The target is an anti-sigma factor NepR domain-containing protein from Myxococcota.

Target sequence: MDQDPLDDVVRELLLERTQGLDGPRTAAFIDGWGSLMKLMRRVDLLMPAAPPEVLAALEAILRRIRQAQDRVLEDDD

Starting nanobody, numbered sequentially along the chain: QVQLQESGGGLVQAGGSLRLSCAVSGIGVDNANMYWYRQAPGKQRELVAIIKTSGTIEYADSAKGRFTISRDNTKNTVYLQMDNLKPEDTAVYYCNAKIFGAHYWGQGTQVTVSS

Here is the predicted structure of the unmutated complex.
């Protein structure tokens, strides 16, 4: 199966934002990125009055982004 | 700054169990590939277990069925439960984090298994 096109977007963004950083600063960026993703997954807190179908769509989008991030971080050789 | 600190090593008789811990700061353990390695005197360092960012787990053949890797994201700690220990498991055990191509190592913890 073809890989998710989102993987390339995530990889490009991570490479662009970490270019020229040393190891510790790269790790800090990845940690910040991951922390923001954890916050965004609290769609129940961000949009407490949203209809169920909106919450489900947001969850699906965020899940897809996290999966792409995992694939990019795991494929780093 | 990423720091890893292993603990839980010690002397144990063959057939016994130990649980190693790797406390991590500077990165969430779910945002790095986390590894356990070991190195016996006079031998090359060898992989024991991996837990990837997604939670996917892999074991070296020597560890399968006896060792269990896990993590606790709230304590930001990775564990290696070692059961049915054998003298050949005697080694310094190292925790390692791989973050976007870079590796970070702990100081290691000694595990000694007596017959």
């Amino acid at each position: 199966m073809d890989q998710d096109p989102l993987d390339d977007v995530v990889r490009e963004l991570l490479l662009e934002r970490t270019q020229g950083l040393d190891g510790p600063r790269t790790a800090a960026f990845i940690d910040g990125w991951g922390s923001l993703m954890k916050l965004m997954r609290r769609v129940d807190l961000l949009m407490p009055a949203a209809p169920p179908e909106v919450l489900a769509a947001l969850e699906a989008i965020l899940r897809r982004i996290r999966q792409a991030q995992d694939r990019v971080l795991e494929d780093d050789d | 700054q990423v720091q890893l600190q292993e603990s839980g090593g010690g002397l144990v008789q063959a057939g016994g169990s130990l649980r190693l811990s790797c406390a991590v700061s500077g990165i969430g353990v779910d945002n790095a590939n986390m590894y356990w390695y070991r190195q016996a005197p006079g031998k090359q360092r060898e992989l024991v277990a991996i837990i990837k960012t997604s939670g996917t787990i892999e074991y070296a053949d020597s560890a399968k069925g006896r060792f269990t890797i896990s993590r606790d994201n709230t304590k930001n700690t990775v564990y290696l439960q070692m059961d049915n220990l054998k003298p050949e498991d005697t080694a310094v055990y190292y925790c390692n984090a791989k973050i976007f191509g870079a590796h970070y190592w702990g100081q290691g913890t000694q595990v000694t298994v007596s017959s």

Every structure here, and every gain, loss or tie in binding, is a computational estimate, with nothing measured.

## Trial 1: N33L/G101D

Does the N33L/G101D variant retain less affinity for the target than the starting design?

Prediction: No, it holds more, and becomes the running best.

In CDR1, the binder's N33 rests against only the target's E74, while leucine also reaches D70 and L73 on the same helix. In CDR3, G101D trades a backbone hydrogen bond to the target's D76 for packing against it, and brings a negative charge close to the target's D77. The wider nonpolar contact plausibly outweighs that repulsion, but neither substitution is tested alone.

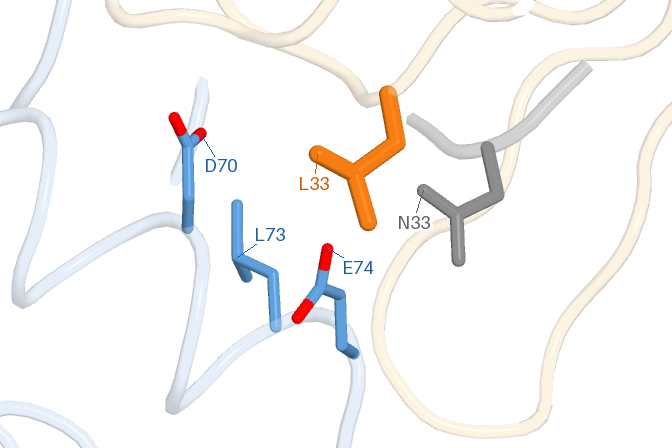
N33L beside the target's D70, L73 and E74, with the old side chain gray, the new one orange and target residues blue. Each close-up shows one of several predicted models, with close polar atoms joined by dashes; the text follows the consensus of the predictions, so the two can differ.

## Trial 2: L33I/I99F

Would the L33I/I99F variant be preferred over the running best for engaging the target?

Prediction: Yes, it binds better, and both substitutions carry forward.

Isoleucine at binder position 33 keeps leucine's partners. In CDR3, I99 lies against the target's A27 and I30, and the larger phenylalanine ring adds T26. The binder's I27 also gains contact with A27 and I30. Fuller coverage of this largely nonpolar patch may explain the gain, though the credit belongs to the pair.

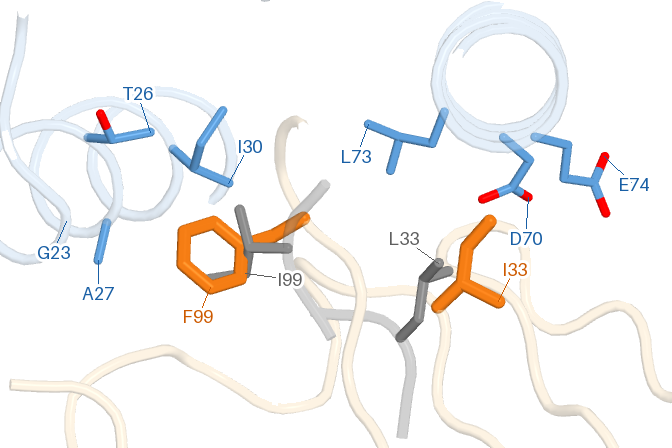
I99F and L33I with the target's T26, A27, I30, D70, L73 and E74.

## Trial 3: T53D

Should the T53D variant be considered a downgrade from the running best?

Prediction: Yes, a large downgrade.

The binder's T53, in CDR2, hydrogen-bonds to the backbone of the target's R66 and to D70, using both its side chain and its backbone for the latter. With aspartate, the model cannot place the binder reliably. A likely reason is that a hydroxyl able to donate a hydrogen bond gives way to a negative charge beside acidic D70.

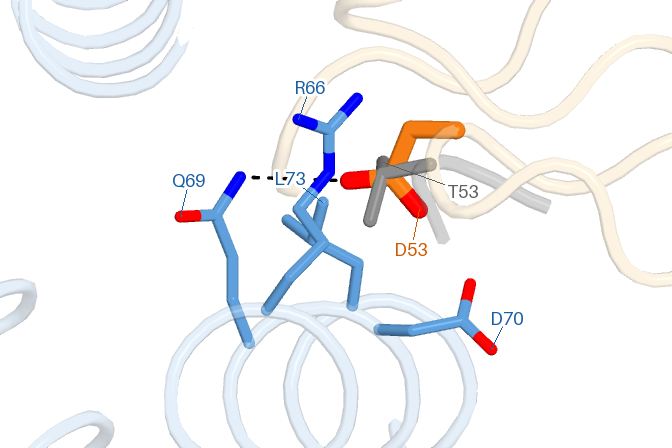
T53D near the target's R66, Q69, D70 and L73.

## Trial 4: N31Y/T53S

If N31Y/T53S were made, would you call the result a stronger or weaker binder?

Prediction: Much weaker.

The binder's N31, in CDR1, hydrogen-bonds to the target's D31 and R66, which suits an amide that both donates and accepts. Tyrosine may be too bulky there. Serine at 53 keeps a hydroxyl but lacks threonine's methyl group, which may help it sit against R66. No dependable complex emerges, and either substitution could be responsible.

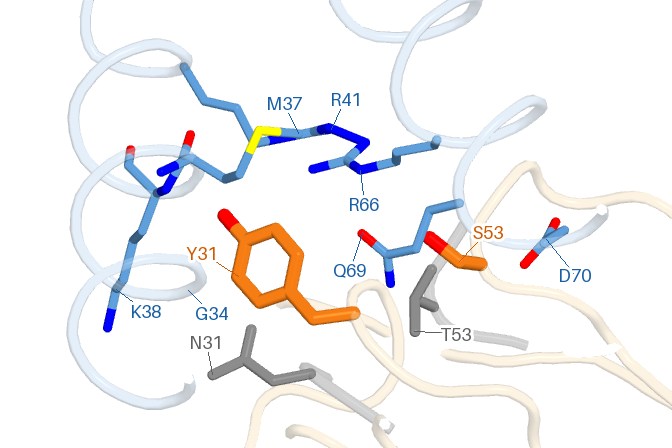
N31Y and T53S with the target's G34, K38, R66 and D70.

## Trial 5: I27V/D30P

Suppose you need a binder at least as good as the running best. Does I27V/D30P clear that bar?

Prediction: No, it falls far short.

Both positions lie in CDR1. The binder's I27 leans on the target's A27 and I30, while its D30 makes a salt bridge to K38 and a backbone hydrogen bond to R66. Valine has less reach, and proline removes the charge and constrains the backbone. The variant's placement is uncertain, so a distorted loop is only a possible explanation.

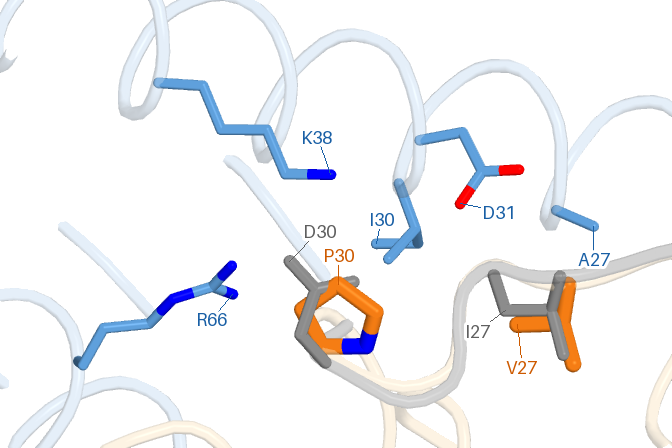
I27V and D30P, laid onto the earlier design's pose, near the target's A27, I30, K38 and R66.

## Trial 6: N31Q

Does the N31Q variant retain less affinity for the target than the running best?

Prediction: Yes, it retains far less.

Glutamine offers the same amide as the binder's N31, one carbon farther out, yet the model finds no convincing way to dock it. This suggests that bridging the target's D31 and R66 depends on length as well as chemistry.

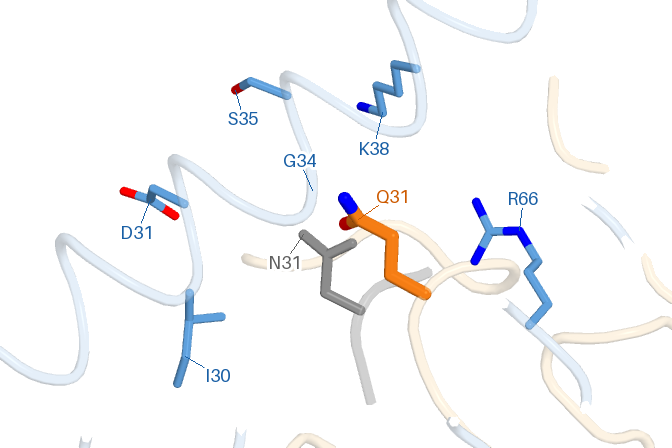
N31Q with the target's D31, G34, K38 and R66.

## Trial 7: G26T/H103Y

Would the G26T/H103Y variant be preferred over the running best for engaging the target?

Prediction: No, the running best binds far better.

In CDR1, the binder's G26 only grazes the target's A27 and D31, and threonine makes no lasting contact. In CDR3, tyrosine keeps H103's hydrogen bond to the target's D77 but loses the packing against it. The binder's I27 also leaves A27 and I30, and its G28 loses a backbone hydrogen bond to the target's D31. CDR1 seems to loosen, though either substitution could cause that.

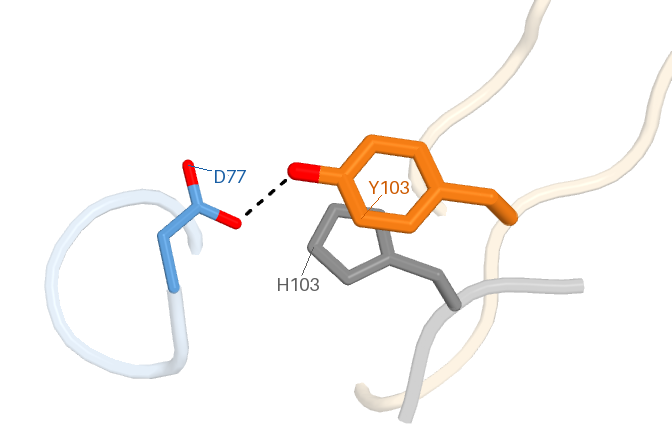
H103Y beside the target's D77.

## Trial 8: G28L/T53S

We would like to know whether G28L/T53S is a downgrade from the running best.

Prediction: Yes, a steep one.

The binder's G28 brings the CDR1 backbone close enough to hydrogen-bond with the target's D31, and a leucine side chain may obstruct that approach. The model offers no trustworthy arrangement to check. T53S has now appeared in two losing pairs, which makes it suspect without isolating its effect.

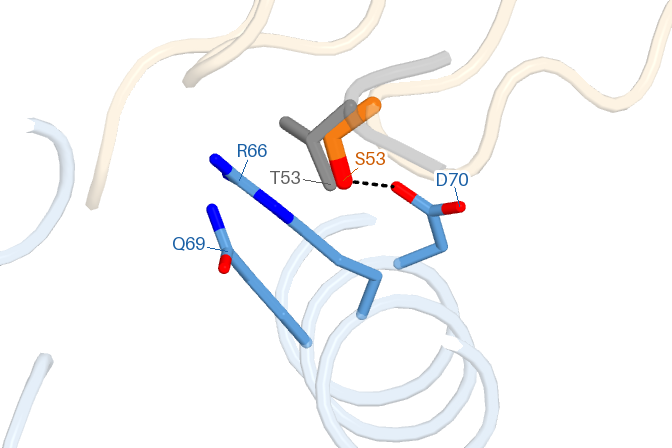
T53S near the target's R66, Q69 and D70.

## Trial 9: D30S/F99I

If D30S/F99I were made, would the binder be stronger or weaker?

Prediction: Weaker, by a wide margin.

Serine at binder position 30 keeps the backbone hydrogen bond to the target's R66 but gives up the salt bridge to K38. Returning to isoleucine at 99 keeps the target's A27 and I30 but drops T26. The binder's I33 also loses D70 and L73. With both charge pairing and packing reduced, this trial cannot say which matters more.

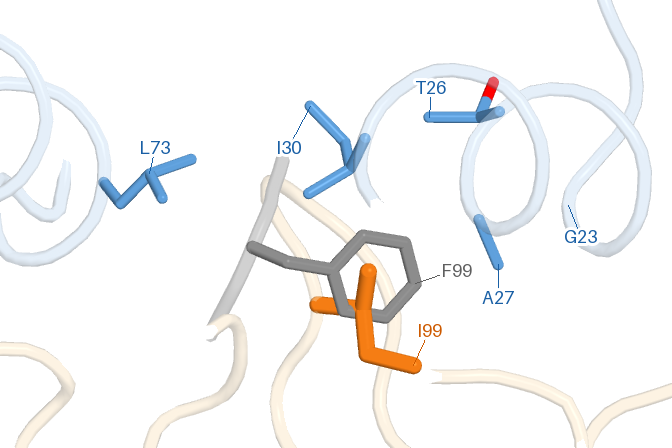
F99I with the target's T26, A27 and I30.

## Trial 10: K52N/S54E

You want something that at least equals the running best. Does K52N/S54E qualify?

Prediction: No, it falls well short.

In CDR2, the binder's K52 forms a salt bridge with the target's E74, and S54 hydrogen-bonds to D70 while nestling against R66 and Q67. The substitutions remove a positive charge and add a negative one opposite these acidic residues. Repulsion is a reasonable inference, although no credible binding mode is found.

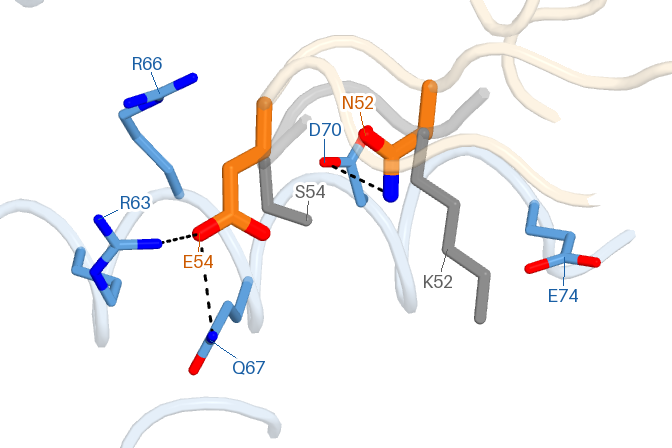
S54E and K52N near the target's R66, Q67, D70 and E74.

## Trial 11: G28Y/K98R

Does the G28Y/K98R variant retain less affinity than the running best?

Prediction: Yes, much less.

The binder's K98, in CDR3, makes a salt bridge with the target's D77 and a hydrogen bond to the backbone of L73. Arginine keeps the charge but has a broader tip. Tyrosine, like leucine earlier, adds bulk where the binder's G28 meets the target's D31. Crowding at either site could explain why the model cannot settle on a complex.

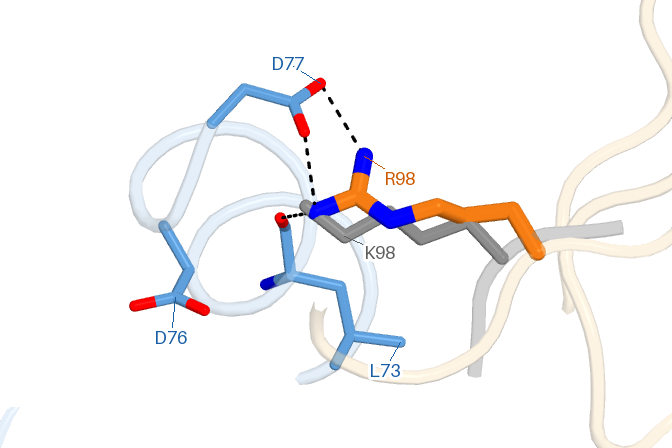
K98R with the target's L73, D76 and D77.

## Trial 12: I27V/N31R

Would I27V/N31R be preferred over the running best for engaging the target?

Prediction: No, the running best binds much better.

Valine again shortens the binder side chain facing the target's A27 and I30. Arginine at binder position 31 could pair with the target's D31, but it is long and shares R66's charge. The docking is unreliable. Although I27V may contribute, the result fits the idea that position 31 has little room for anything larger than asparagine.

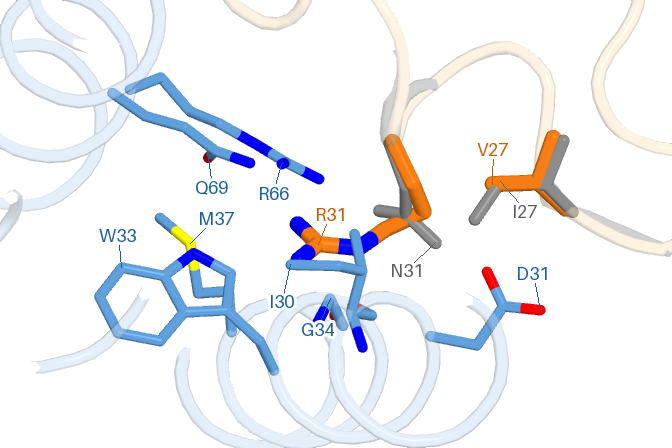
N31R and I27V, laid onto the earlier design's pose, near the target's I30, D31 and R66.

## Trial 13: A102G

Should the A102G variant be considered a downgrade from the running best?

Prediction: No, an upgrade, and it becomes the running best.

Neither alanine nor glycine at this CDR3 position stays in contact with the target. The nearby binder residue F100, however, gains the target's L14, I30 and Q69 while leaving T18. The binder's F99 loses touch with I30, and K52 packs less against E74. Glycine permits more backbone angles, so it may let the loop seat F100 better.

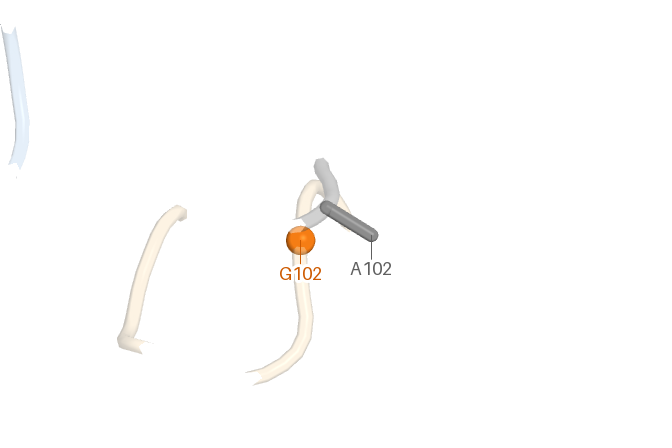
A102G, with no target residue close enough to be drawn.

## Trial 14: D30S/D101G

If D30S/D101G were made, would you call the result stronger or weaker?

Prediction: Neither; it is comparable, and the running best stays.

Serine at binder position 30 again loses the salt bridge to the target's K38 and keeps the backbone bond to R66. The binder's D101 now rests on the target's G23 and T26, whereas glycine only brushes T26. Both side chains seem dispensable, unless their effects cancel. This points toward F99I as the costlier change in trial 9, although the backgrounds differ.

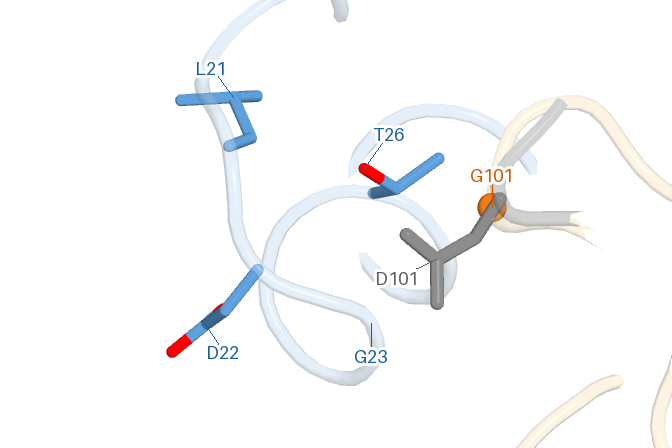
D101G near the target's G23 and T26.

## Trial 15: Y35K

You need a binder no worse than the running best. Does Y35K clear that bar?

Prediction: Yes, it matches it, though it is not carried forward.

The binder's Y35, at the end of CDR1, makes only marginal contact with the target's D77, and so does lysine. An opposite charge seems to add little when it forms no salt bridge.

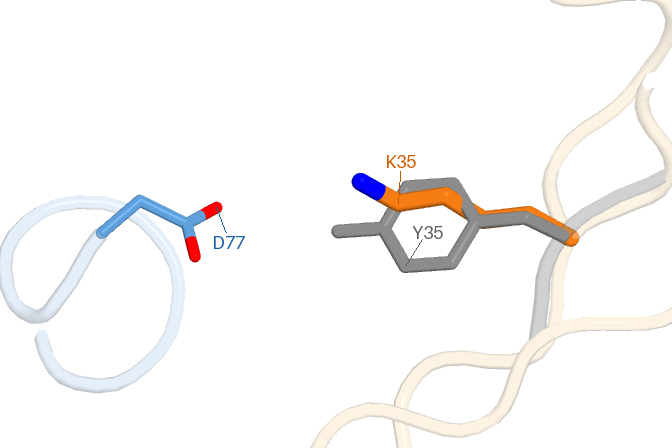
Y35K and the target's D77.

## Trial 16: H103V

Does the H103V variant retain less affinity for the target than the running best?

Prediction: Yes, it retains far less.

The binder's H103 both packs against and hydrogen-bonds to the target's D77, and valine does neither. As in trial 7, the binder's I27 and G28 also lose their contacts, this time with CDR1 unchanged. Histidine may therefore help hold the whole binder in position. A hydrogen bond alone may not suffice, since tyrosine keeps one in that earlier losing pair.

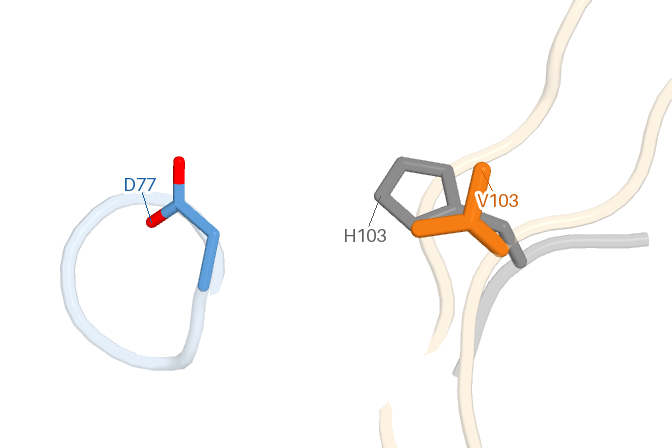
H103V beside the target's D77.

## The final design

The best design overall comes from trial 13. It carries N33I/I99F/G101D/A102G and is predicted to bind far better than the start, with a confidently modelled interface.

Final sequence: QVQLQESGGGLVQAGGSLRLSCAVSGIGVDNAIMYWYRQAPGKQRELVAIIKTSGTIEYADSAKGRFTISRDNTKNTVYLQMDNLKPEDTAVYYCNAKFFDGHYWGQGTQVTVSS

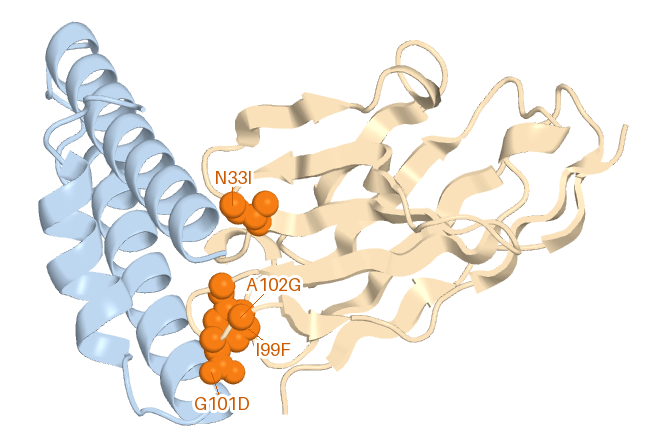
The whole final complex, with the target pale blue, the binder pale orange and side chains that differ from the start as orange spheres.

## What this target wants

The predictions favor nonpolar side chains at three binder positions: I33 against the target's D70, L73 and E74, F99 against T26 and A27, and F100 among L14, L15, I30, Q69, V72 and L73. Glycine at binder position 102 appears to help CDR3 fit.

Along the target's acidic stretch, they favor the binder's hydroxyl-bearing T53 and S54 at D70, its K52 at E74, its K98 at D76 and D77, and its H103 at D77. In CDR1, they favor keeping I27 against the target's A27 and I30, G28 close to D31, and a short amide at position 31 bridging the target's D31 and R66. Binder positions 30, 35 and 101 look more forgiving, though proline at 30 is suspect.

The clearest things to avoid, each predicted to be costly alone, are aspartate at 53, glutamine at 31 and valine at 103. Bulk at 28 and a more acidic CDR2 also look unfavorable, on the weaker evidence of paired substitutions.